The target was a bacterial nucleotidyltransferase domain-containing protein.

Target sequence: MVHRIVERFGPEKIILFGSHARGDAGPDSDVDLLVVMPVTGSKRDKMVEIGVALHDIPLPKDIIVTTPEDFEWRKEIVGTIERSAVQEGKVLYARTEYGAIHAPRSRVRAHSPSAA

Starting antibody Fv, with VH and VL each numbered sequentially: VH: EVQLQQSGPELVQPGASVKISCKTSGYTFTRYAIHWVKQSHGKSLEWIGGIWFDNGRTSYKQSFKDKATLTVDKSSSTAYMELNSLTSEDSAVYYCATTLFAYWGQGTLVTVSA VL: DILLTQSPAILSVSPGERVSFSCRASQSVEDGLHWFQQRINGSPRLLIEYAFKLISGIPSRFSGSGSGTDFTLTINSVESEDIADYYCQQLWELPVTFGSGTKLEIK

A model of the two together, with the target as the first chain:
């Protein structure tokens, strides 16, 4: 899943949040992904495009797209998905200035780990 | 679908330089990295470095910092690795690979004649 | 640098047997460990991402397990096409590192 999103869409960051990030997911729980990426058109169209690319994966999924700009200010606002992802999420992928890293699945609360 | 096509085999003399190409196809965006990997005969895979295609930013393993130079040409969708001051220890197969190593080139054999 | 140690260097098994490949990291990478297959004269092929996530198109006889520092790749019933070298890889931090590899031979 992560490798397909990265290789086909070139995001800046992918964060797992919700029940799977908390470790209390059931068999019917959605995999909640926040995809941080530049968008040149509609975010809704990009969310649909990513969903189509993952259609053959049998897991229930909820894909939310945010831009890097929106991510940076919304992560500080109570009630946003971005803030929830930062507080309880696990970074699955982060582009660093010097390379691509499968970031650890640890929580994003303090910092995303970086190897650079 | 993403594909990586590398340039053909190289036979070179010690002290020379070689420039290997890795042409990418199947991308509709430039936000991806190309990694370079060395494989000597009978040895493991060794990461040389990587370059972001959109801005040309590079990262190198310390041991390759003075040996390899990575560049990209956006207009031709091609990444390059130049190896300088070649010795017999540089004889290997060299691979390029995409951001998360999901796609690999076919490899380029470099042979440095003694 | 994160060192990945693979053991044994060579596994020799009969067709249909279950085989396991070991990879140990010098520090925790949580589940950020990935597995590759390389057949003779071929390029590396990604089999498993994130310790246990099977890549689409890879046969279901392949599976992965582990987290932290100890990881295992398993083939539950080896087939002749599985003759290859197998590598683990970490992308947790730069530099990217690979294990030394395990060669699978069929008796």
């Amino acid at each position: 899943m992560v490798h397909r999103i990265v290789e086909r869409f070139g995001p800046e960051k992918i964060i797992l949040f919700g029940s799977h990030a908390r470790g209390d997911a059931g068999p019917d729980s959605d995999v909640d992904l926040l995809v941080v990426m530049p968008v040149t058109g509609s975010k809704r169209d990009k969310m649909v495009e990513i969903g189509v690319a993952l259609h053959d994966i049998p897991l229930p999924k909820d894909i939310i797209v945010t831009t890097p700009e929106d991510f940076e200010w919304r992560k500080e606002i109570v009630g946003t998905i971005e803030r929830s992802a930062v507080q309880e999420g696990k970074v699955l992928y982060a582009r660093t200035e010097y390379g691509a890293i499968h970031a650890p699945r640890s929580r994003v609360r303090a910092h995303s780990p970086s190897a650079a | 679908e993403v594909q990586l096509q590398q340039s053909g085999p190289e036979l070179v003399q010690p002290g020379a330089s070689v420039k290997i190409s890795c042409k990418t196809s199947g991308y509709t965006f430039t936000r991806y990295a190309i990694h370079w990997v060395k494989q000597s005969h009978g040895k493991s895979l060794e990461w040389i470095g990587g370059i972001w295609f959109d801005n040309g930013r590079t990262s190198y393993k310390q041991s390759f910092k003075d040996k390899a130079t990575l560049t990209v040409d956006k207009s031709s969708s091609t990444a390059y690795m130049e190896l300088n001051s070649l010795t017999s220890e540089d004889s290997a197969v060299y691979y390029c690979a995409t951001t998360l190593f999901a796609y690999w080139g076919q490899g380029t054999l470099v042979t440095v004649s003694a | 640098d994160i060192l990945l140690t693979q053991s044994p260097a060579i596994l020799s098994v009969s067709p249909g047997e279950r085989v396991s490949f070991s990879c140990r990291a010098s520090q925790s990478v949580e589940d950020g460990l990935h597995w590759f297959q390389q057949r003779i004269n071929g390029s590396p092929r990604l089999l498993i991402e994130y310790a246990f996530k099977l890549i689409s198109g890879i046969p279901s006889r392949f599976s992965g397990s582990g987290s932290g520092t100890d990881f295992t790749l398993t083939i539950n019933s080896v087939e002749s096409e599985d003759i290859a070298d197998y590598y683990c890889q970490q992308l947790w931090e730069l530099p990217v590192t690979f294990g030394s590899g395990t060669k699978l031979e069929i008796k």

All structures and mutational effects described here came from computation, and none was measured experimentally.

The first mutant combined VH T99->F in CDR-H3 with VL L94->S in CDR-L3. In the starting design, which served as the template, VH T99 packed against target V6 and Y93, and VL L94 against target Y98. The mutant was predicted to bind far more weakly and was discarded. No reliable bound arrangement emerged, so the new side chains could not be assigned contacts. Crowding by the phenyl ring and loss of the leucine's packing were both possible causes.

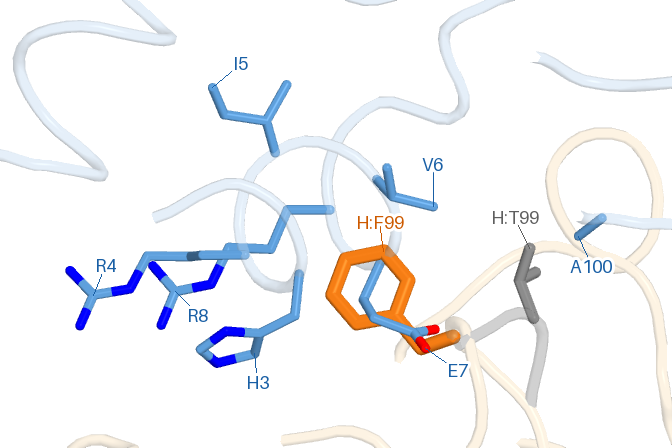
VH T99->F is overlaid on the template's pose near target H3, V6 and E7, with the old side chain in gray, the new one in orange and target residues in blue. Dashes in these pictures mark polar contacts in a single prediction; the text counts only contacts that most of the models share.

VH L100->Y altered the neighboring CDR-H3 position. The leucine lay against target V2, H3 and V6 of the N-terminal helix and against the strand residue Y93, while its backbone hydrogen-bonded to target E7. This mutant was a much poorer predicted binder than the template. It could not be placed on the target with confidence, perhaps because a long, rigid ring with a polar tip did not fit the space occupied by leucine.

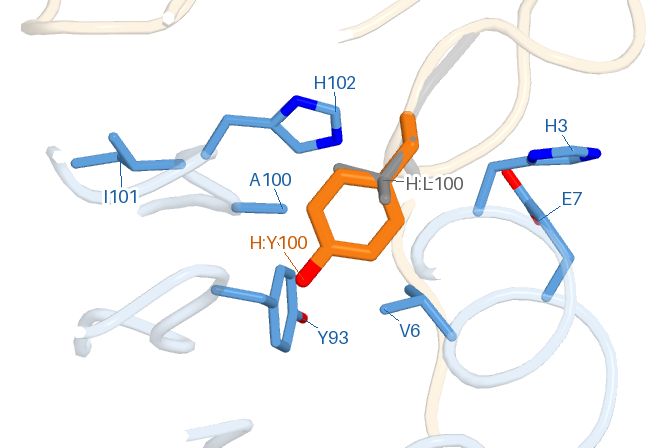
VH L100->Y is superimposed on the template's pose beside target H3, V6, E7 and Y93.

VH F29->I in CDR-H1 was paired with VL Y50->V in CDR-L2. VH F29 rested on target R8, F9 and G10, and VL Y50 touched target V2 and H102 and hydrogen-bonded to the backbone of target L92. Predicted binding was about the same, and the template was retained. The isoleucine still reached R8 and F9, but the valine made no lasting contact, and VL E49 lost its hydrogen bond to the target M1 backbone. A new salt bridge from VH R31 to target E12 and packing of VH A102 on target H3 may have offset these losses.

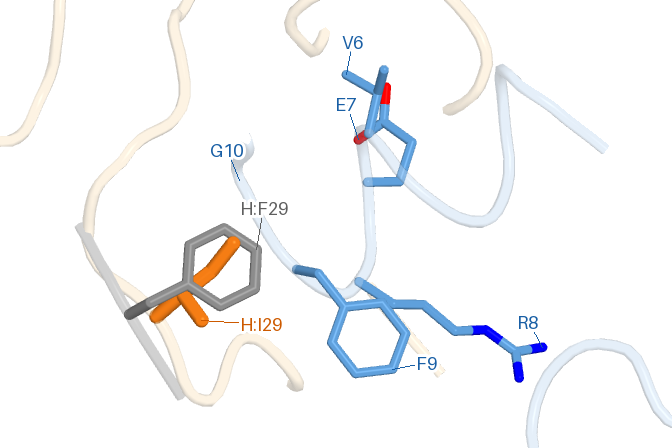
VH F29->I is shown with target R8, F9 and G10.

The mutation VH T58->A shortened a CDR-H2 residue that had no stable contact with the target. The mutant was predicted to bind about as tightly as the template and did not replace it. The alanine only grazed target Y98, consistent with a peripheral position that contributed little.

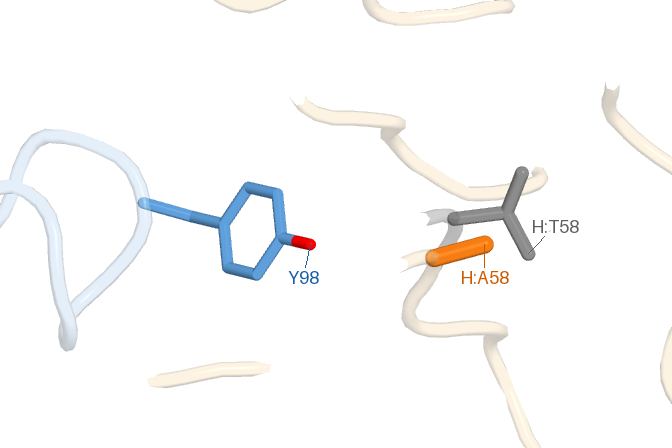
VH T58->A is shown near target Y98.

VH T99->F was next examined alone, again replacing the threonine that contacted target V6 and Y93. Predicted binding was far weaker, and the mutation was dropped. As with the first mutant, no dependable complex was obtained. The phenylalanine was therefore sufficient for a loss of this size, probably because the site had little room, and the effect of VL L94->S remained unknown.

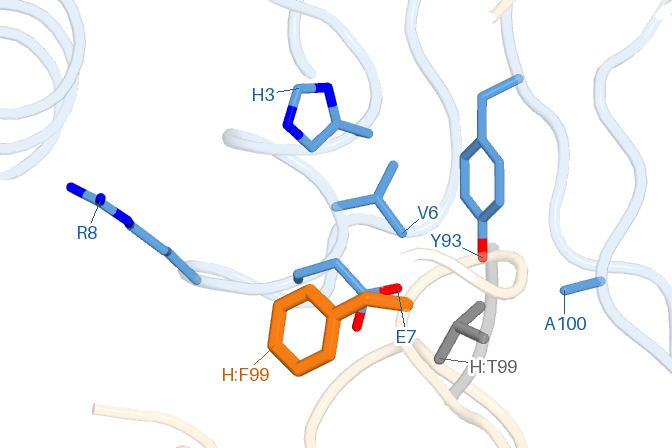
VH T99->F is laid onto the template's pose among target V6, E7 and Y93.

VL L91->I changed a CDR-L3 residue that packed on target H102 and shared a backbone-to-backbone hydrogen bond with it. The mutant was neither a better nor a poorer predicted binder, and the template stood. Isoleucine preserved the packing but not the hydrogen bond, suggesting that similar hydrophobic bulk was adequate here.

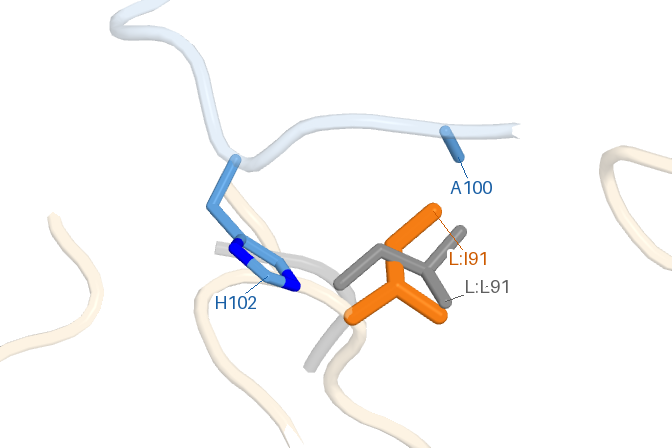
VL L91->I is shown with target A100 and H102.

In CDR-H2, VH R57->F replaced an arginine that packed against target E97 and formed a salt bridge with it. Predicted binding changed little, so the mutation was not kept. The ring still lay against E97, and the backbone of VH A102 gained a hydrogen bond to target E7. The salt bridge appeared dispensable, as ion pairs on exposed loops often are.

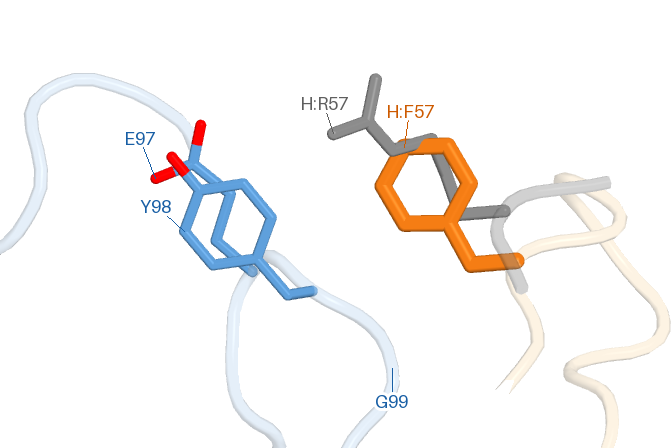
VH R57->F is shown beside target E97, Y98 and G99.

VH T58->A was then combined with VL K53->F in CDR-L2. Neither original residue contacted the target consistently. This mutant was predicted to bind more tightly and became the template, carrying both mutations forward. VL F53 packed against target M1, V31 and L59, whereas VH A58 again only brushed target Y98. Elsewhere, VH R31 formed a salt bridge with target E12, VH W52 reached target Y98, and VH A102 moved its packing from target E7 to H3. Since VH T58->A had been neutral alone, the gain most likely came from the phenylalanine covering a hydrophobic patch that lysine had left unused.

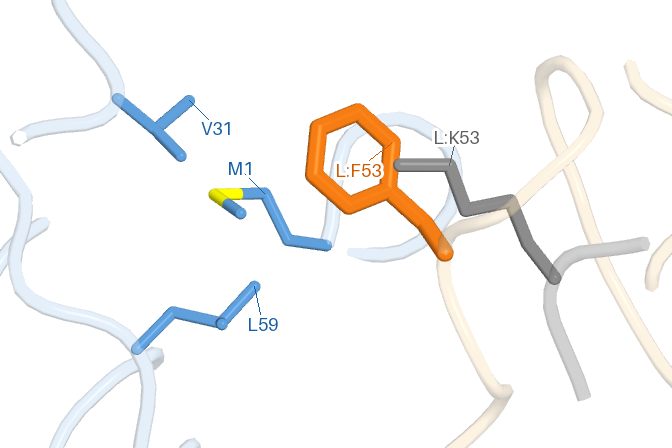
VL K53->F is shown with target M1, V31 and L59.

VH F29->N replaced the CDR-H1 ring, which in this template lay across target E7, R8, F9 and G10 at the end of the N-terminal helix. The result was a better predicted binder and was adopted as the template. The asparagine hydrogen-bonded to the backbone of target E7 and R8. Carbonyl groups in the last turn of a helix lack their usual partners, so an amide may have suited this spot better than a nonpolar side chain. VL E93 also gained packing on target P104, while hydrogen bonds from VH Y27 to target E7 and from VL S56 to target R4 were lost.

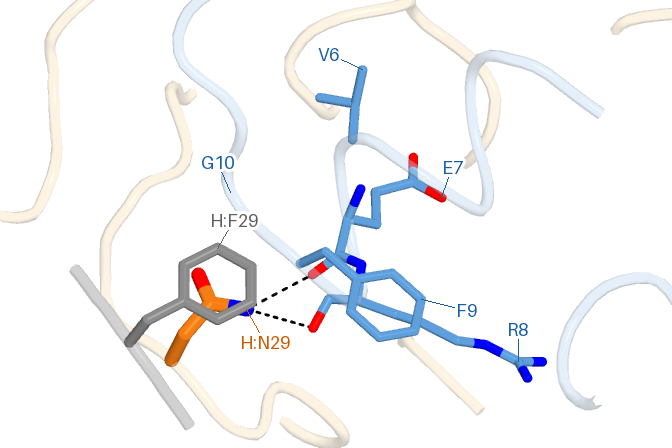
VH F29->N is shown alongside target E7, R8, F9 and G10.

VL V96->Y enlarged a CDR-L3 residue that made no persistent contact with the target. Tighter binding was predicted, and this mutant became the template. The tyrosine packed on target A100 and hydrogen-bonded to the backbone of target Y98 and A100. It apparently spanned a gap that valine could not, bringing a hydroxyl to the exposed main chain of this loop.

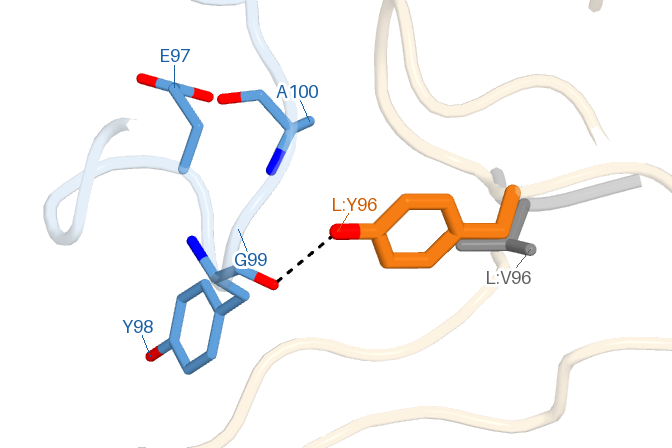
VL V96->Y is shown with target Y98, G99 and A100.

VL W92->Y exchanged one aromatic residue for another in CDR-L3. In the current template, the tryptophan packed on target I101 and H102 and paired with them through main-chain hydrogen bonds. The mutant was a comparable predicted binder and was not taken further. Tyrosine kept all of these interactions, and VL D31 gained packing on target K90. The backbone pairing evidently did not require the larger ring.

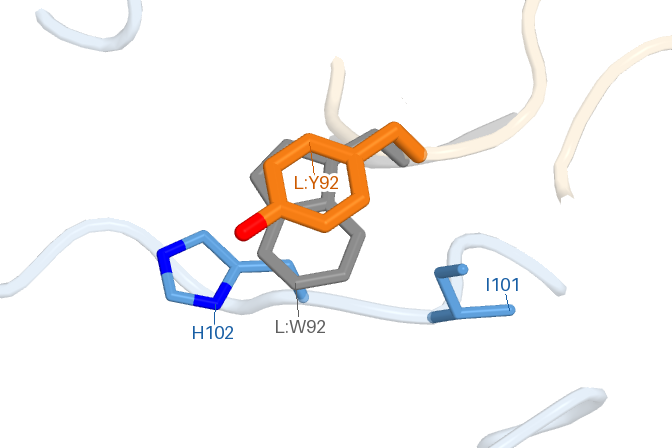
VL W92->Y is shown against target I101 and H102.

VH R57->K conserved the charge of a residue whose contact was by now a hydrogen bond from its backbone to target Y98. Predicted binding was essentially unchanged, as was the choice of template. Lysine made the same backbone bond. Together with the earlier phenylalanine mutant, this suggested that the side chain mattered little.

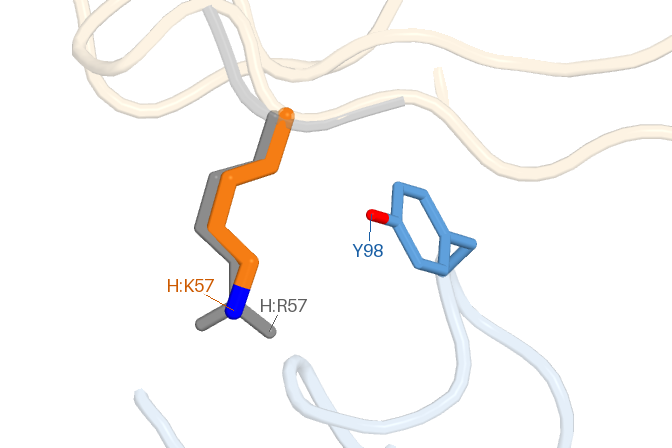
VH R57->K is shown next to target Y98.

VL D31->L in CDR-L1 removed an aspartate that formed a salt bridge with target K90, a strand residue. The mutant was predicted to bind more tightly and took over as the template. The leucine packed against K90, and VH Y103 gained packing on target H3. Lysine has a long aliphatic stem, and covering it may have been worth more than an ion pair that had to compete with water.

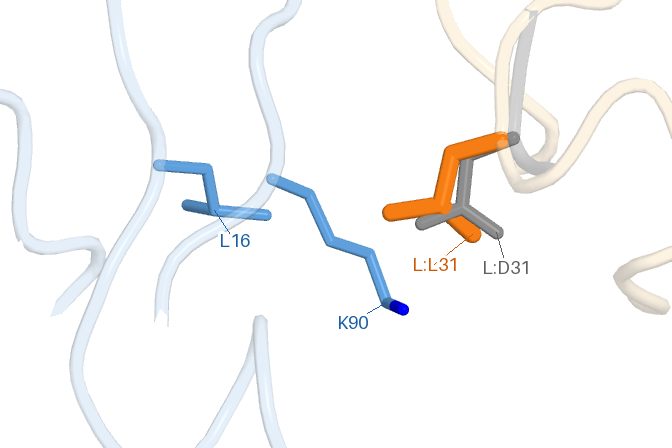
VL D31->L is shown with target L16 and K90.

VH D54->I in CDR-H2 was introduced together with VL L94->D. VH D54 formed a salt bridge with target R95, and VL L94 packed on target Y98 and A100. This was a poorer predicted binder, and neither mutation was retained. The isoleucine had no regular contact, the aspartate scarcely reached A100, and the antibody shifted on the target. VH R31 lost its salt bridge to target E12 and VH H35 lost its hold on target Y98, although new packing appeared on target G10, G99 and I101. Either removing the partner of R95 or putting a charge at a nonpolar contact could have been responsible.

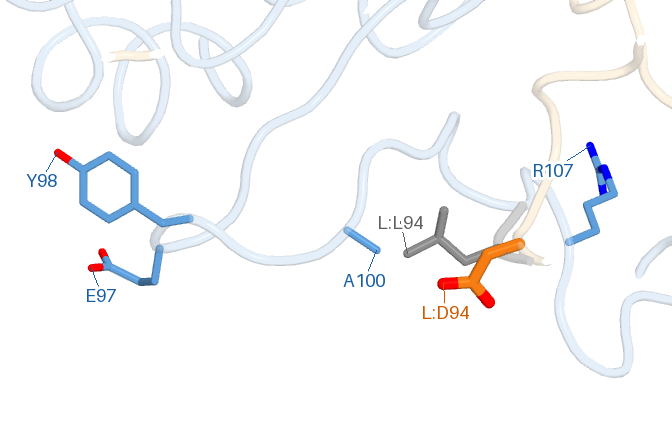
VL L94->D is shown near target E97, Y98 and A100.

Another mutant carried VH L100->H and VL Y96->R. The leucine contacted target V2, H3, V6, Y93 and G99, and the tyrosine packed on target A100 and bonded to the backbone of target Y98 and A100. Weaker binding was predicted, and the template was kept. Histidine packed only on H3, with a backbone hydrogen bond to target E7, and arginine made only glancing contact with target Y98, G99 and A100. VH Y103 lost its packing on target H3 and E7, while VH Y27 regained its hydrogen bond to E7. Both new residues seemed to fit less well, but their effects could not be separated.

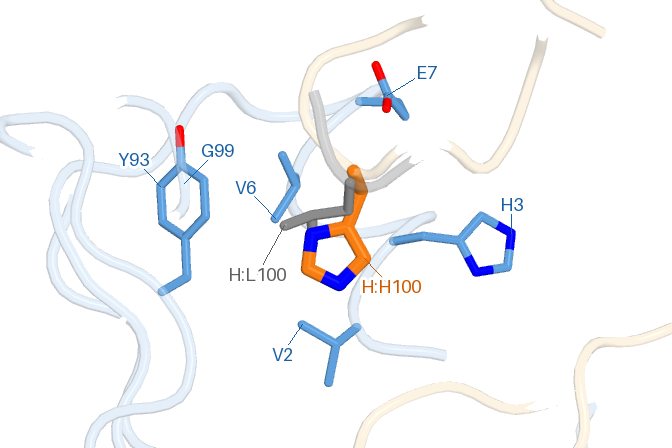
VH L100->H is shown among target V2, H3, V6 and Y93.

VH N29->Y was combined with the framework mutation VL E49->S. The asparagine hydrogen-bonded to the backbone of target E7 and R8, and the glutamate packed on target V2 and hydrogen-bonded to the backbone of target M1, V2 and H3. The mutant was predicted to bind far more weakly and was set aside. Tyrosine merely packed on R8, and serine made no sustained contact. Packing was also lost between VH T99 and target Y93, VH Y103 and target H3, and VL F53 and target M1. Releasing both ends of the helix at once plausibly explained the large loss, though the share of each mutation was unresolved.

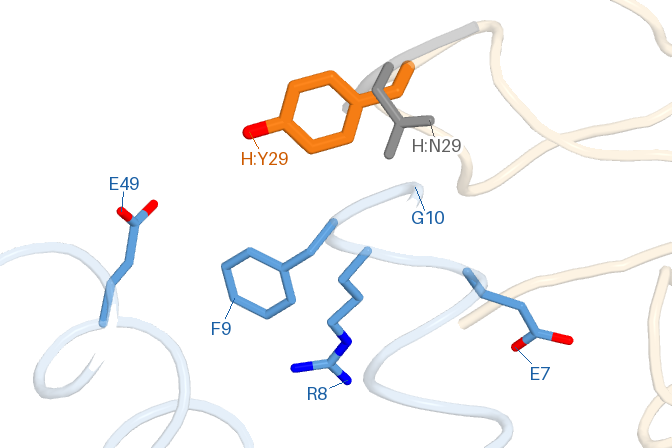
VH N29->Y is shown with target E7, R8, F9 and G10.

The best design overall carried VH F29->N and T58->A, together with VL D31->L, K53->F and V96->Y. It was a far better predicted binder than the starting Fv, and its interface was modelled with confidence.

Final sequence: VH: EVQLQQSGPELVQPGASVKISCKTSGYTNTRYAIHWVKQSHGKSLEWIGGIWFDNGRASYKQSFKDKATLTVDKSSSTAYMELNSLTSEDSAVYYCATTLFAYWGQGTLVTVSA VL: DILLTQSPAILSVSPGERVSFSCRASQSVELGLHWFQQRINGSPRLLIEYAFFLISGIPSRFSGSGSGTDFTLTINSVESEDIADYYCQQLWELPYTFGSGTKLEIK

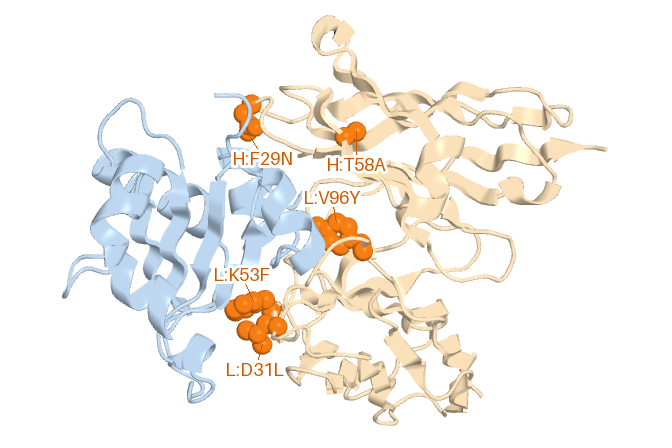
The whole final complex is shown with the target in pale blue, the Fv in pale orange and the side chains that differ from the start as orange spheres.

The predictions favored a binder that gripped the target's N-terminal helix and the loop from R95 to H102. Compact residues at VH 99 and 100, threonine and leucine, suited the surface around target V6 and Y93. The helix ends were met by polar side chains that bonded to the backbone, asparagine at VH 29 and glutamate at VL 49, although only the asparagine was tested alone. Hydrophobic side chains were favored at VL 53, over target M1, V31 and L59, and at VL 31, against target K90. Along the loop, tyrosine at VL 96 reached the backbone of target Y98 and A100, and either tryptophan or tyrosine served at VL 92, while VH 57, VH 58 and VL 91 tolerated the substitutions tried.

Bulky aromatic residues at VH 99 or 100 were the clearest thing to avoid. With less certainty, because the mutations came in pairs, the predictions also argued against charged residues at VL 94 or 96, histidine at VH 100, loss of the salt bridge between VH D54 and target R95, and removal of the hydrogen bonds at both ends of the helix.